Designing a minibinder for GTP cyclohydrolase 1

The target is GTP cyclohydrolase 1 from Xanthomonas euvesicatoria pv. vesicatoria.

Target sequence: MSQSNQPDSSVTQTQAEEAVRTLLRWAGEDPTREGLLDTPRRVAEAYGDWFSGYREEPREYLERTFEEVAGYDELIVLRDISYESHCEHHMAPIIGKVHVGYLPRGKVVGISKLARVVESYARRFQVQEKMTAQIAQCIQDVLQPLGVGVVVEGAHECMTTRGIHKRGVSMVTSKMLGTFREDARTRAEFLQFIEVGGKR

Starting binder sequence: ERGITIFYMPNDFTKEERLQIAEDLMEQLSRDDPGDIEWVIALVKDNGEALKVSFTKINGVITVLSIEEIQVKHWDDLIADFDSQ

Folding the sequences together gives this model.
């Protein structure tokens, strides 16, 4: 019986565990030593959580909306959404924060649903620029707001270790759609609300 | 595709190391997007000293438009300036 939390149901947990043992041996370790005996199982099981986004359709989190606030036209911002992801280039972890804003046009969602969309895209192998765009486009497509802004901050071990043996690099990407791109006042208001410049 | 990416890093990063990060990102962005792109890469040290690399990929040809040495106080100013162009 296939594992229900993987896109390819033909891959078994035993096969995933053996792949981890192979990588441990390739790295120069002995997967039979006591400290590593359970590591293949723990990694295989952790993938179900780390990559749960592949089992989800993020648009579904935004489809139940509050039309009772029709005519609400103020900027809505959720900042400091923590996320964990993995870089698709070397499977290295990414840890960071996402800030989301939109200017509604008849549809408003619960704040927790925005965080669920972010988490769903983050729990995949990702490229930060792509993840930033995916989140913005998802909100645009489902809520059809006047505009969307998304800013992502991430710490990337994969970029800093490939020939530069230093740490502490973080990466900031943004995607501005509709009025957030076209109207400097709306964009400035969003950027002020998220206080990413608060580290100034 | 049009975008900006900002890296923040400790002060002990050299100019050469920062340019290498920019080159690596240009290659990744070019592979990730088969179409034309217009991108800015800002490589900012904690003290605000920054390299700003602007480049395009048009019809498969990568062109570095500029490499500017600037002083950056806040990364949100970089985003605001980028989107105002």
């Amino acid at each position: 019986m296939s594992q229900s939390n993987q896109p390819d149901s033909s891959v078994t947990q035993t096969q995933a565990e053996e792949a981890v043992r192979t990588l441990l041996r390739w790295a120069g370790e002995d997967p039979t030593r006591e400290g590593l005996l359970d590591t293949p199982r723990r990694v295989a099981e952790a993938y179900g959580d780390w990559f749960s986004g592949y089992r989800e359709e993020p648009r579904e989190y935004l489809e139940r909306t509050f039309e009772e606030v029709a005519g609400y036209d103020e900027l809505i911002v959720l900042r400091d959404i923590s996320y964990e992801s993995h870089c698709e280039h070397h499977m290295a972890p990414i840890i960071g924060k996402v800030h989301v804003g939109y200017l509604p046009r008849g549809k408003v969602v619960g704040i927790s649903k925005l965080a669920r969309v972010v988490e769903s895209y983050a729990r995949r192998f990702q490229v930060q620029e792509k993840m930033t765009a995916q989140i913005a486009q998802c909100i645009q497509d489902v809520l059809q707001p006047l505009g969307v802004g998304v800013v992502v901050e991430g710490a990337h071990e994969c970029m800093t270790t490939r020939g530069i043996h230093k740490r502490g690099v973080s990466m900031v990407t943004s995607k501005m759609l509709g009025t957030f791109r076209e109207d400097a006042r709306t964009r400035a208001e969003f950027l002020q609300f998220i206080e990413v410049g608060g580290k100034r | 595709e049009r975008g900006i990416t900002i890296f923040y890093m400790p002060n002990d990063f050299t100019k050469e190391e920062r340019l290498q990060i920019a080159e690596d990102l240009m290659e990744q962005l070019s592979r990730d997007d088969p179409g034309d792109i217009e991108w800015v890469i800002a490589l900012v040290k904690d003290n605000g000293e920054a390299l700003k690399v602007s480049f395009t990929k048009i019809n498969g040809v990568i062109t570095v438009l500029s490499i500017e040495e600037i002083q950056v106080k806040h990364w949100d100013d970089l985003i605001a300036d980028f989107d105002s162009q």

All structures and binding effects here are computational predictions, with no experimental measurements behind them.

Trial 1. How does R2W/E17P/D32N affect the starting binder?

Result: Predicted affinity decreases sharply. Beforehand, binder Glu17 forms a salt bridge with target Lys166, while binder Arg2 and Asp32 sit near like charges. The variant has no reliable bound structure. Proline may disrupt the binder's first helix, but the three substitutions cannot be judged separately.

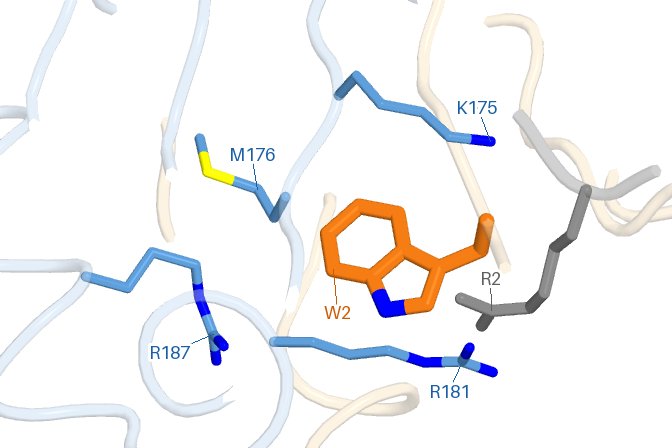
R2W near target Lys175, Arg181 and Arg187, with the old side chain gray, the new one orange and target residues blue. In every panel, a dashed line is a polar contact in that particular model; only those that persist from model to model count as bonds in the text.

Trial 2. What does E17K/D32N do in the first helix?

Result: It ranks lower than the start, which remains the running best. Binder Lys17 loses the salt bridge to target Lys166 and the packing against Ile164, and the preceding binder loop also sheds contacts. Binder Asn32 removes a negative charge near target Glu88. Neither substitution can be blamed individually.

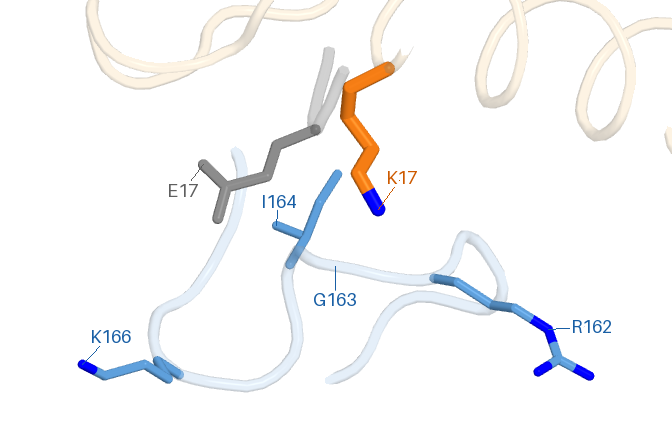
E17K beside target Gly163, Ile164 and Lys166.

Trial 3. How does Y8D fare in the first strand?

Result: It is computed to be strongly unfavorable. Binder Tyr8 makes a backbone hydrogen bond with target Ser170 and rests against Val172. The variant cannot be placed with confidence. Aspartate, charged and a poor strand former, probably suits neither the pairing nor the nonpolar neighbor.

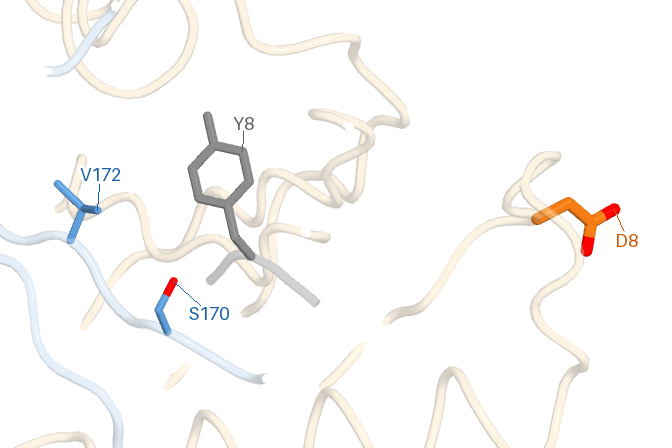
Y8D overlaid on the earlier pose, with target Ser170 and Val172.

Trial 4. What follows from I21R in the first helix?

Result: Predicted affinity decreases. Binder Ile21 lies against target Ile164, whereas arginine reaches target Met159 and hydrogen-bonds to its backbone. The new bond apparently does not repay putting a charge in a hydrophobic contact.

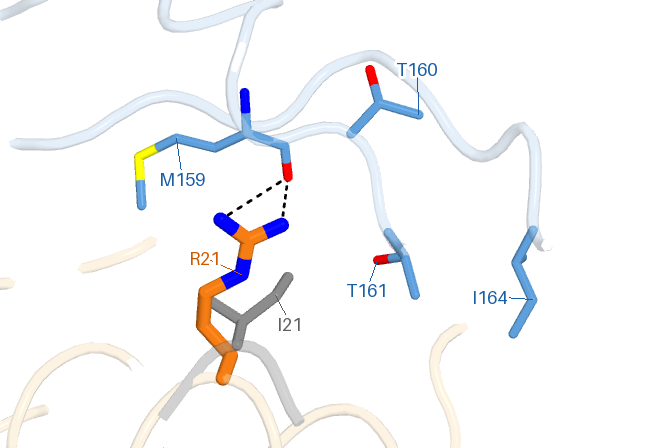
I21R with target Met159 and Ile164.

Trial 5. Where does R2Q/P10T/T14Q rank?

Result: Far lower than the running best. In the loop after the first strand, binder Pro10 contacts target Gly168, and binder Thr14 grazes target Lys166. Losing proline's rigidity may matter, but there is no dependable model of the variant complex to show it.

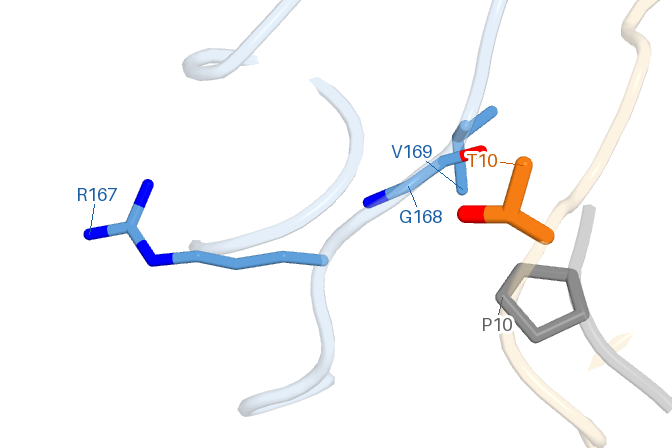
P10T overlaid on the earlier pose, with target Arg167, Gly168 and Val169.

Trial 6. What is the effect of F13E/W75S?

Result: Predicted affinity decreases greatly. Binder Phe13, in the loop, meets target Ile164, Lys166 and Val169. Binder Trp75, in the second helix, covers target Val151, Val172 and Val196. No convincing complex emerges, plausibly because polar side chains replace two hydrophobic anchors at once.

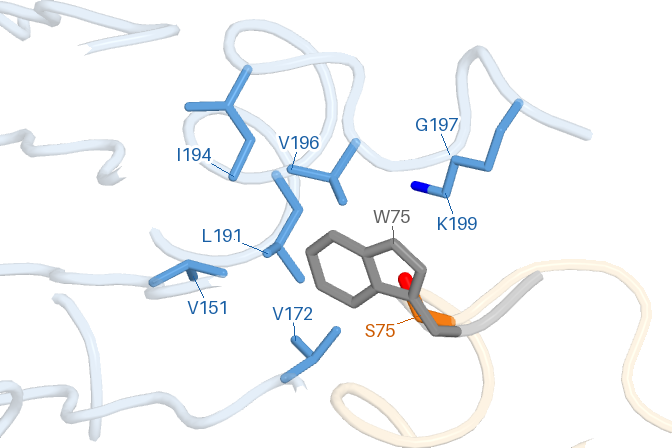
W75S overlaid on the earlier pose, with target Val151, Val172 and Val196.

Trial 7. How does F7Y/D12E/F13W compare?

Result: The set is computed to be highly unfavorable. Binder Phe7 normally sits among target Met159, Val169 and Met171, with binder Asp12 and Phe13 against target Lys166. Every replacement is larger, so crowding is possible, although the variant's placement is uncertain.

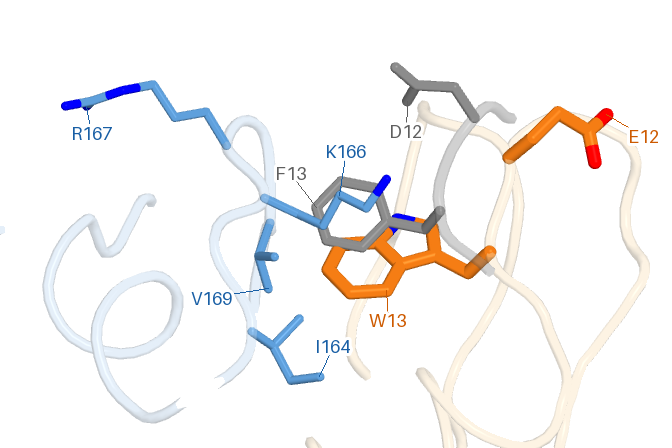
F13W and D12E near target Ile164, Lys166 and Val169.

Trial 8. What happens with E1D at the binder's N-terminus?

Result: The ranking is essentially unchanged, and the substitution is not kept. The shorter aspartate loses the salt bridge to target Lys175, suggesting that this ion pair contributes little.

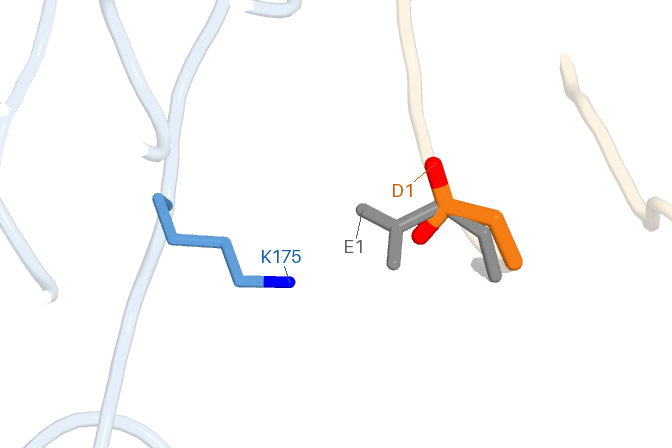
E1D beside target Lys175.

Trial 9. How does R2Q/Q28W fare?

Result: It ranks much lower. Binder Gln28, in the first helix, lies against target His89, where tryptophan may be too bulky. The variant gives no trustworthy pose, however, and the effect of removing binder Arg2 from beside target Arg181 is not isolated.

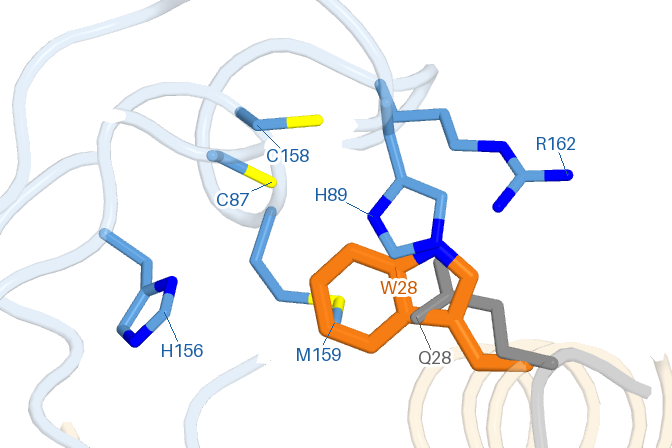
Q28W near target His89, Met159 and Arg162.

Trial 10. What does T5N/I6L/I21M do?

Result: Predicted affinity decreases. Binder Leu6 and Met21 add packing against target Val172 and Val169, respectively. In the first strand, though, binder Asn5 lacks threonine's hydrogen bond to target Glu129 and its contact with Thr173. These and other losses may outweigh the gains.

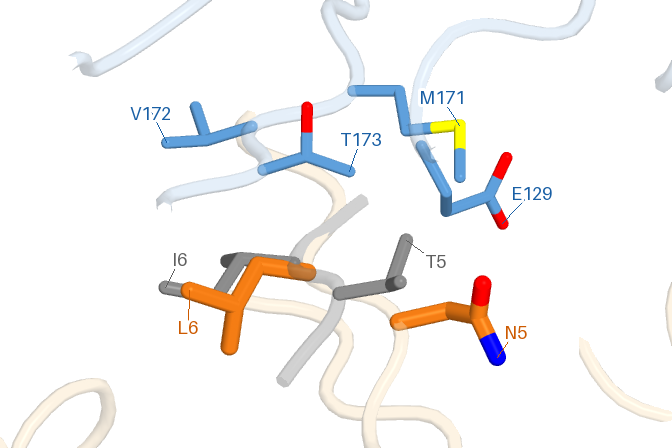
T5N and I6L with target Glu129, Met171, Val172 and Thr173.

Trial 11. Where does D12I/F13H/D32F rank?

Result: Lower than the running best. Binder Phe32 gains contacts with target Val127 and Glu129, but binder Ile12 loses the backbone hydrogen bond to target Lys166, and binder His13 finds no lasting partner. A loosened loop could explain the drop.

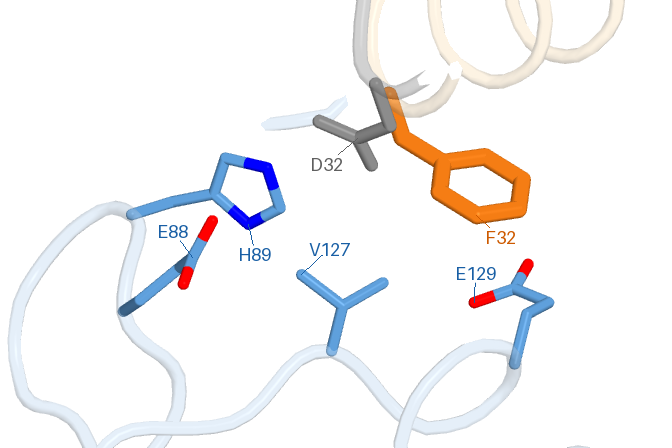
D32F among target Glu88, His89, Val127 and Glu129.

Trial 12. What comes of I6M/P10N?

Result: The pair is computed to be very unfavorable. Binder Ile6 pairs its backbone with target Val172, and binder Pro10 meets target Gly168. More flexible residues might unsettle this strand and loop, but the new contacts cannot be reliably modelled.

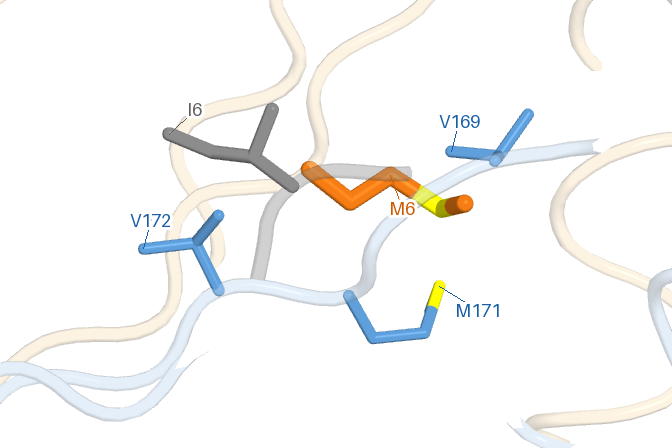
I6M near target Val169, Met171 and Val172.

Trial 13. How does D33Y/D83E compare?

Result: Predicted affinity increases, and this variant becomes the running best. In the loop after the first helix, binder Tyr33 leans on target Lys130, where aspartate had no stable contact. In the second helix, binder Glu83 keeps target Arg187 and adds Met176. Longer reach may help at either position.

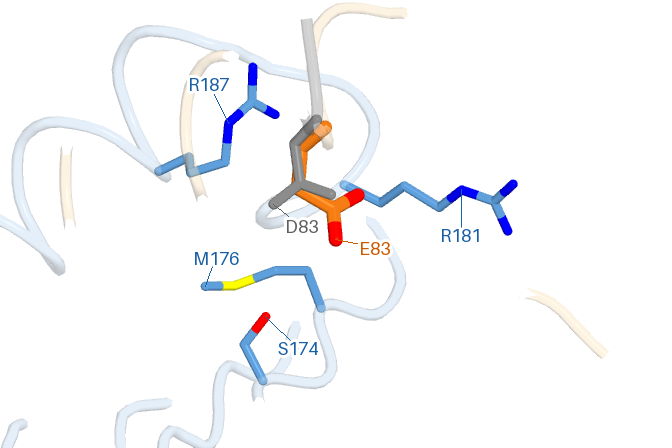
D83E with target Met176 and Arg187.

Trial 14. What does Y8L do in this design?

Result: It ranks higher and is carried forward. Binder Leu8 retains the backbone bond to target Ser170 and nestles against Val172, a contact that tyrosine makes in the start but not after trial 13. Taken with Y8D, this suggests that a compact hydrophobic side chain suits the site.

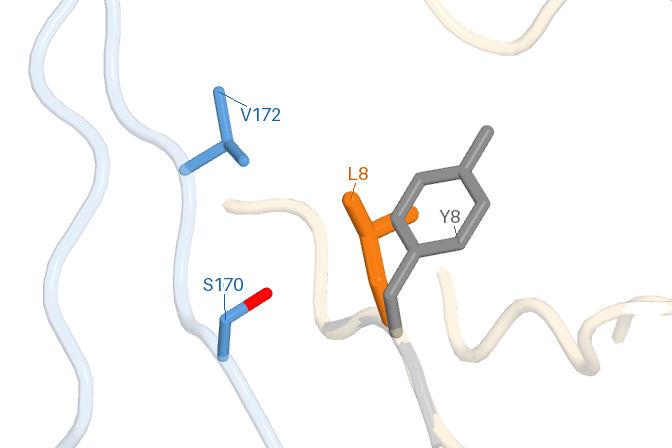
Y8L beside target Ser170 and Val172.

Trial 15. What is the effect of F13I/Y33H/H74M, all in loops?

Result: Predicted affinity decreases steeply. Binder residue 13 lets go of target Lys166 and Val169, residue 33 of target Lys130, and residue 74 of target Gly197 and Arg200. Losses at three separate patches may add up.

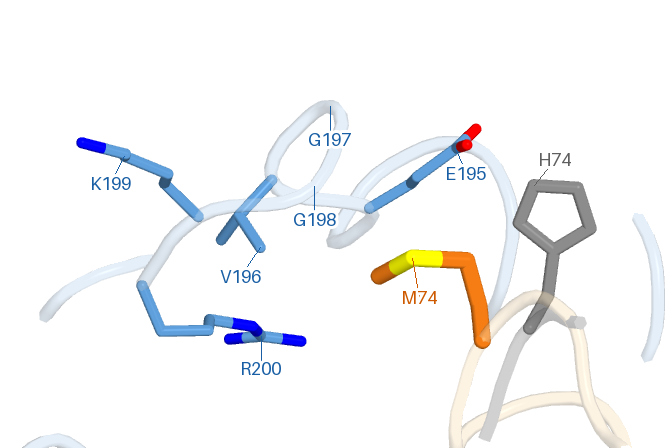
H74M near target Glu195, Gly197 and Arg200.

Trial 16. How does T5R/D32H fare?

Result: It ranks far lower. Binder Arg5 forms a salt bridge with target Glu129 but loses contact with Thr173. Binder His32 gives up the hydrogen bonds to target His89 and Lys130 that Asp32 makes in the running best. The added ion pair seems unable to offset a poorer fit.

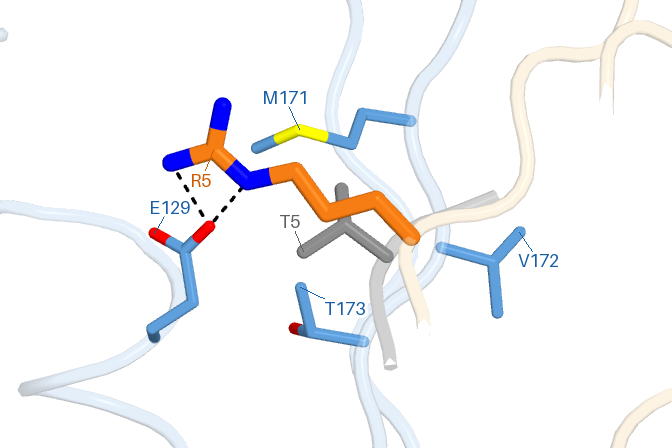
T5R with target Glu129, Met171 and Thr173.

Trial 17. What happens with L25K/H74T/D76V?

Result: The combination is computed to be favorable and becomes the running best. In the first helix, binder Leu25 only skims target Glu129 and Met171, whereas lysine forms a salt bridge with the former and lies along the latter. Binder Thr74 and Val76 trade contacts with target Gly197 and Arg200 for Glu195 and Leu191, respectively. Charge pairing and hydrophobic packing may both contribute.

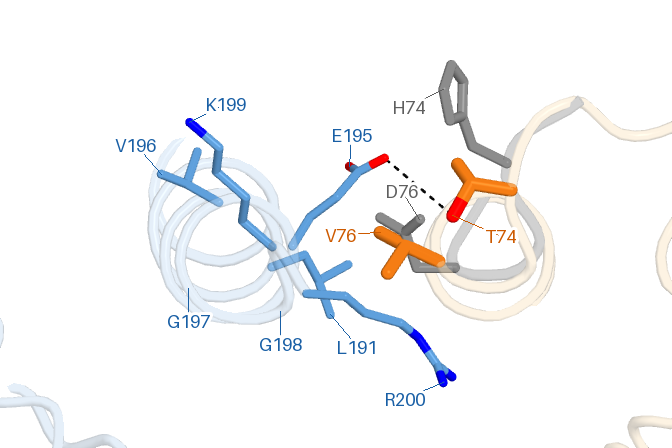
D76V and H74T near target Leu191, Glu195, Gly197 and Arg200.

Trial 18. What does E17K do as a single substitution?

Result: Predicted affinity stays about level, and the running best stands. Binder Lys17 loses the salt bridge to target Lys166 and scarcely reaches Ile164, so those contacts appear dispensable here. The drop in trial 2 may therefore reflect D32N, the combination or the different background.

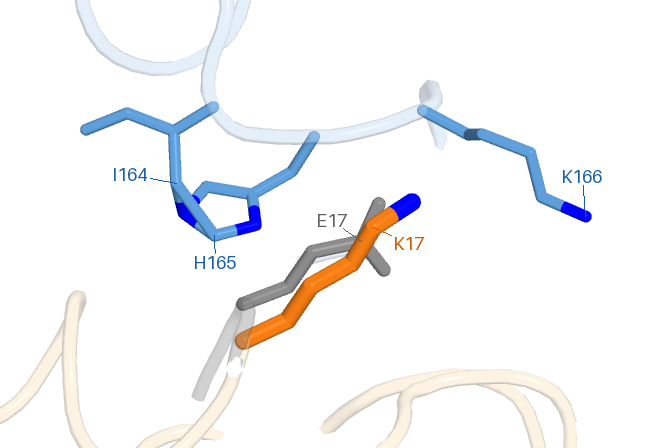
E17K beside target Ile164, His165 and Lys166.

The overall best design carries Y8L/L25K/D33Y/H74T/D76V/D83E and ranks far higher than the start, with a confidently predicted interface.

Final binder sequence: ERGITIFLMPNDFTKEERLQIAEDKMEQLSRDYPGDIEWVIALVKDNGEALKVSFTKINGVITVLSIEEIQVKTWVDLIADFESQ

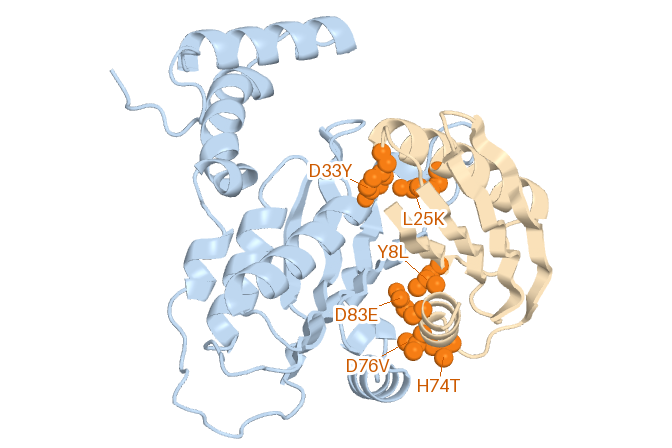
The final complex, with the target pale blue, the binder pale orange and side chains that differ from the start as orange spheres.

The predictions favor a binder whose first strand pairs with target Val172 and Ser170 through the backbones of positions 6 and 8, with leucine preferred at 8. Hydrophobic side chains surround this pairing: binder Phe7 on target Met159 and Met171, Phe13 on target Val169, Ile21 on target Ile164, and Trp75, Val76 and Ile79 across target Val151, Val172 and Leu191.

Around target Glu129, the favored design offers a small hydrogen-bonding threonine at 5, lysine at 25 and an aromatic tyrosine at 33. Binder Gln28 and Asp32 hydrogen-bond to target His89, and binder Glu83 reaches target Met176 and Arg187. The salt bridges from binder positions 1 and 17 seem to matter less.

The predictions argue most directly against aspartate at binder position 8 and arginine at 21. Every variant replacing binder Arg2, Thr5, Ile6, Pro10, Phe13 or Asp32 also ranks lower, although always alongside other substitutions. Overall, they favor keeping the hydrophobic contacts free of charge and adding charged groups only where these fit without displacing nearby hydrogen bonds to the target.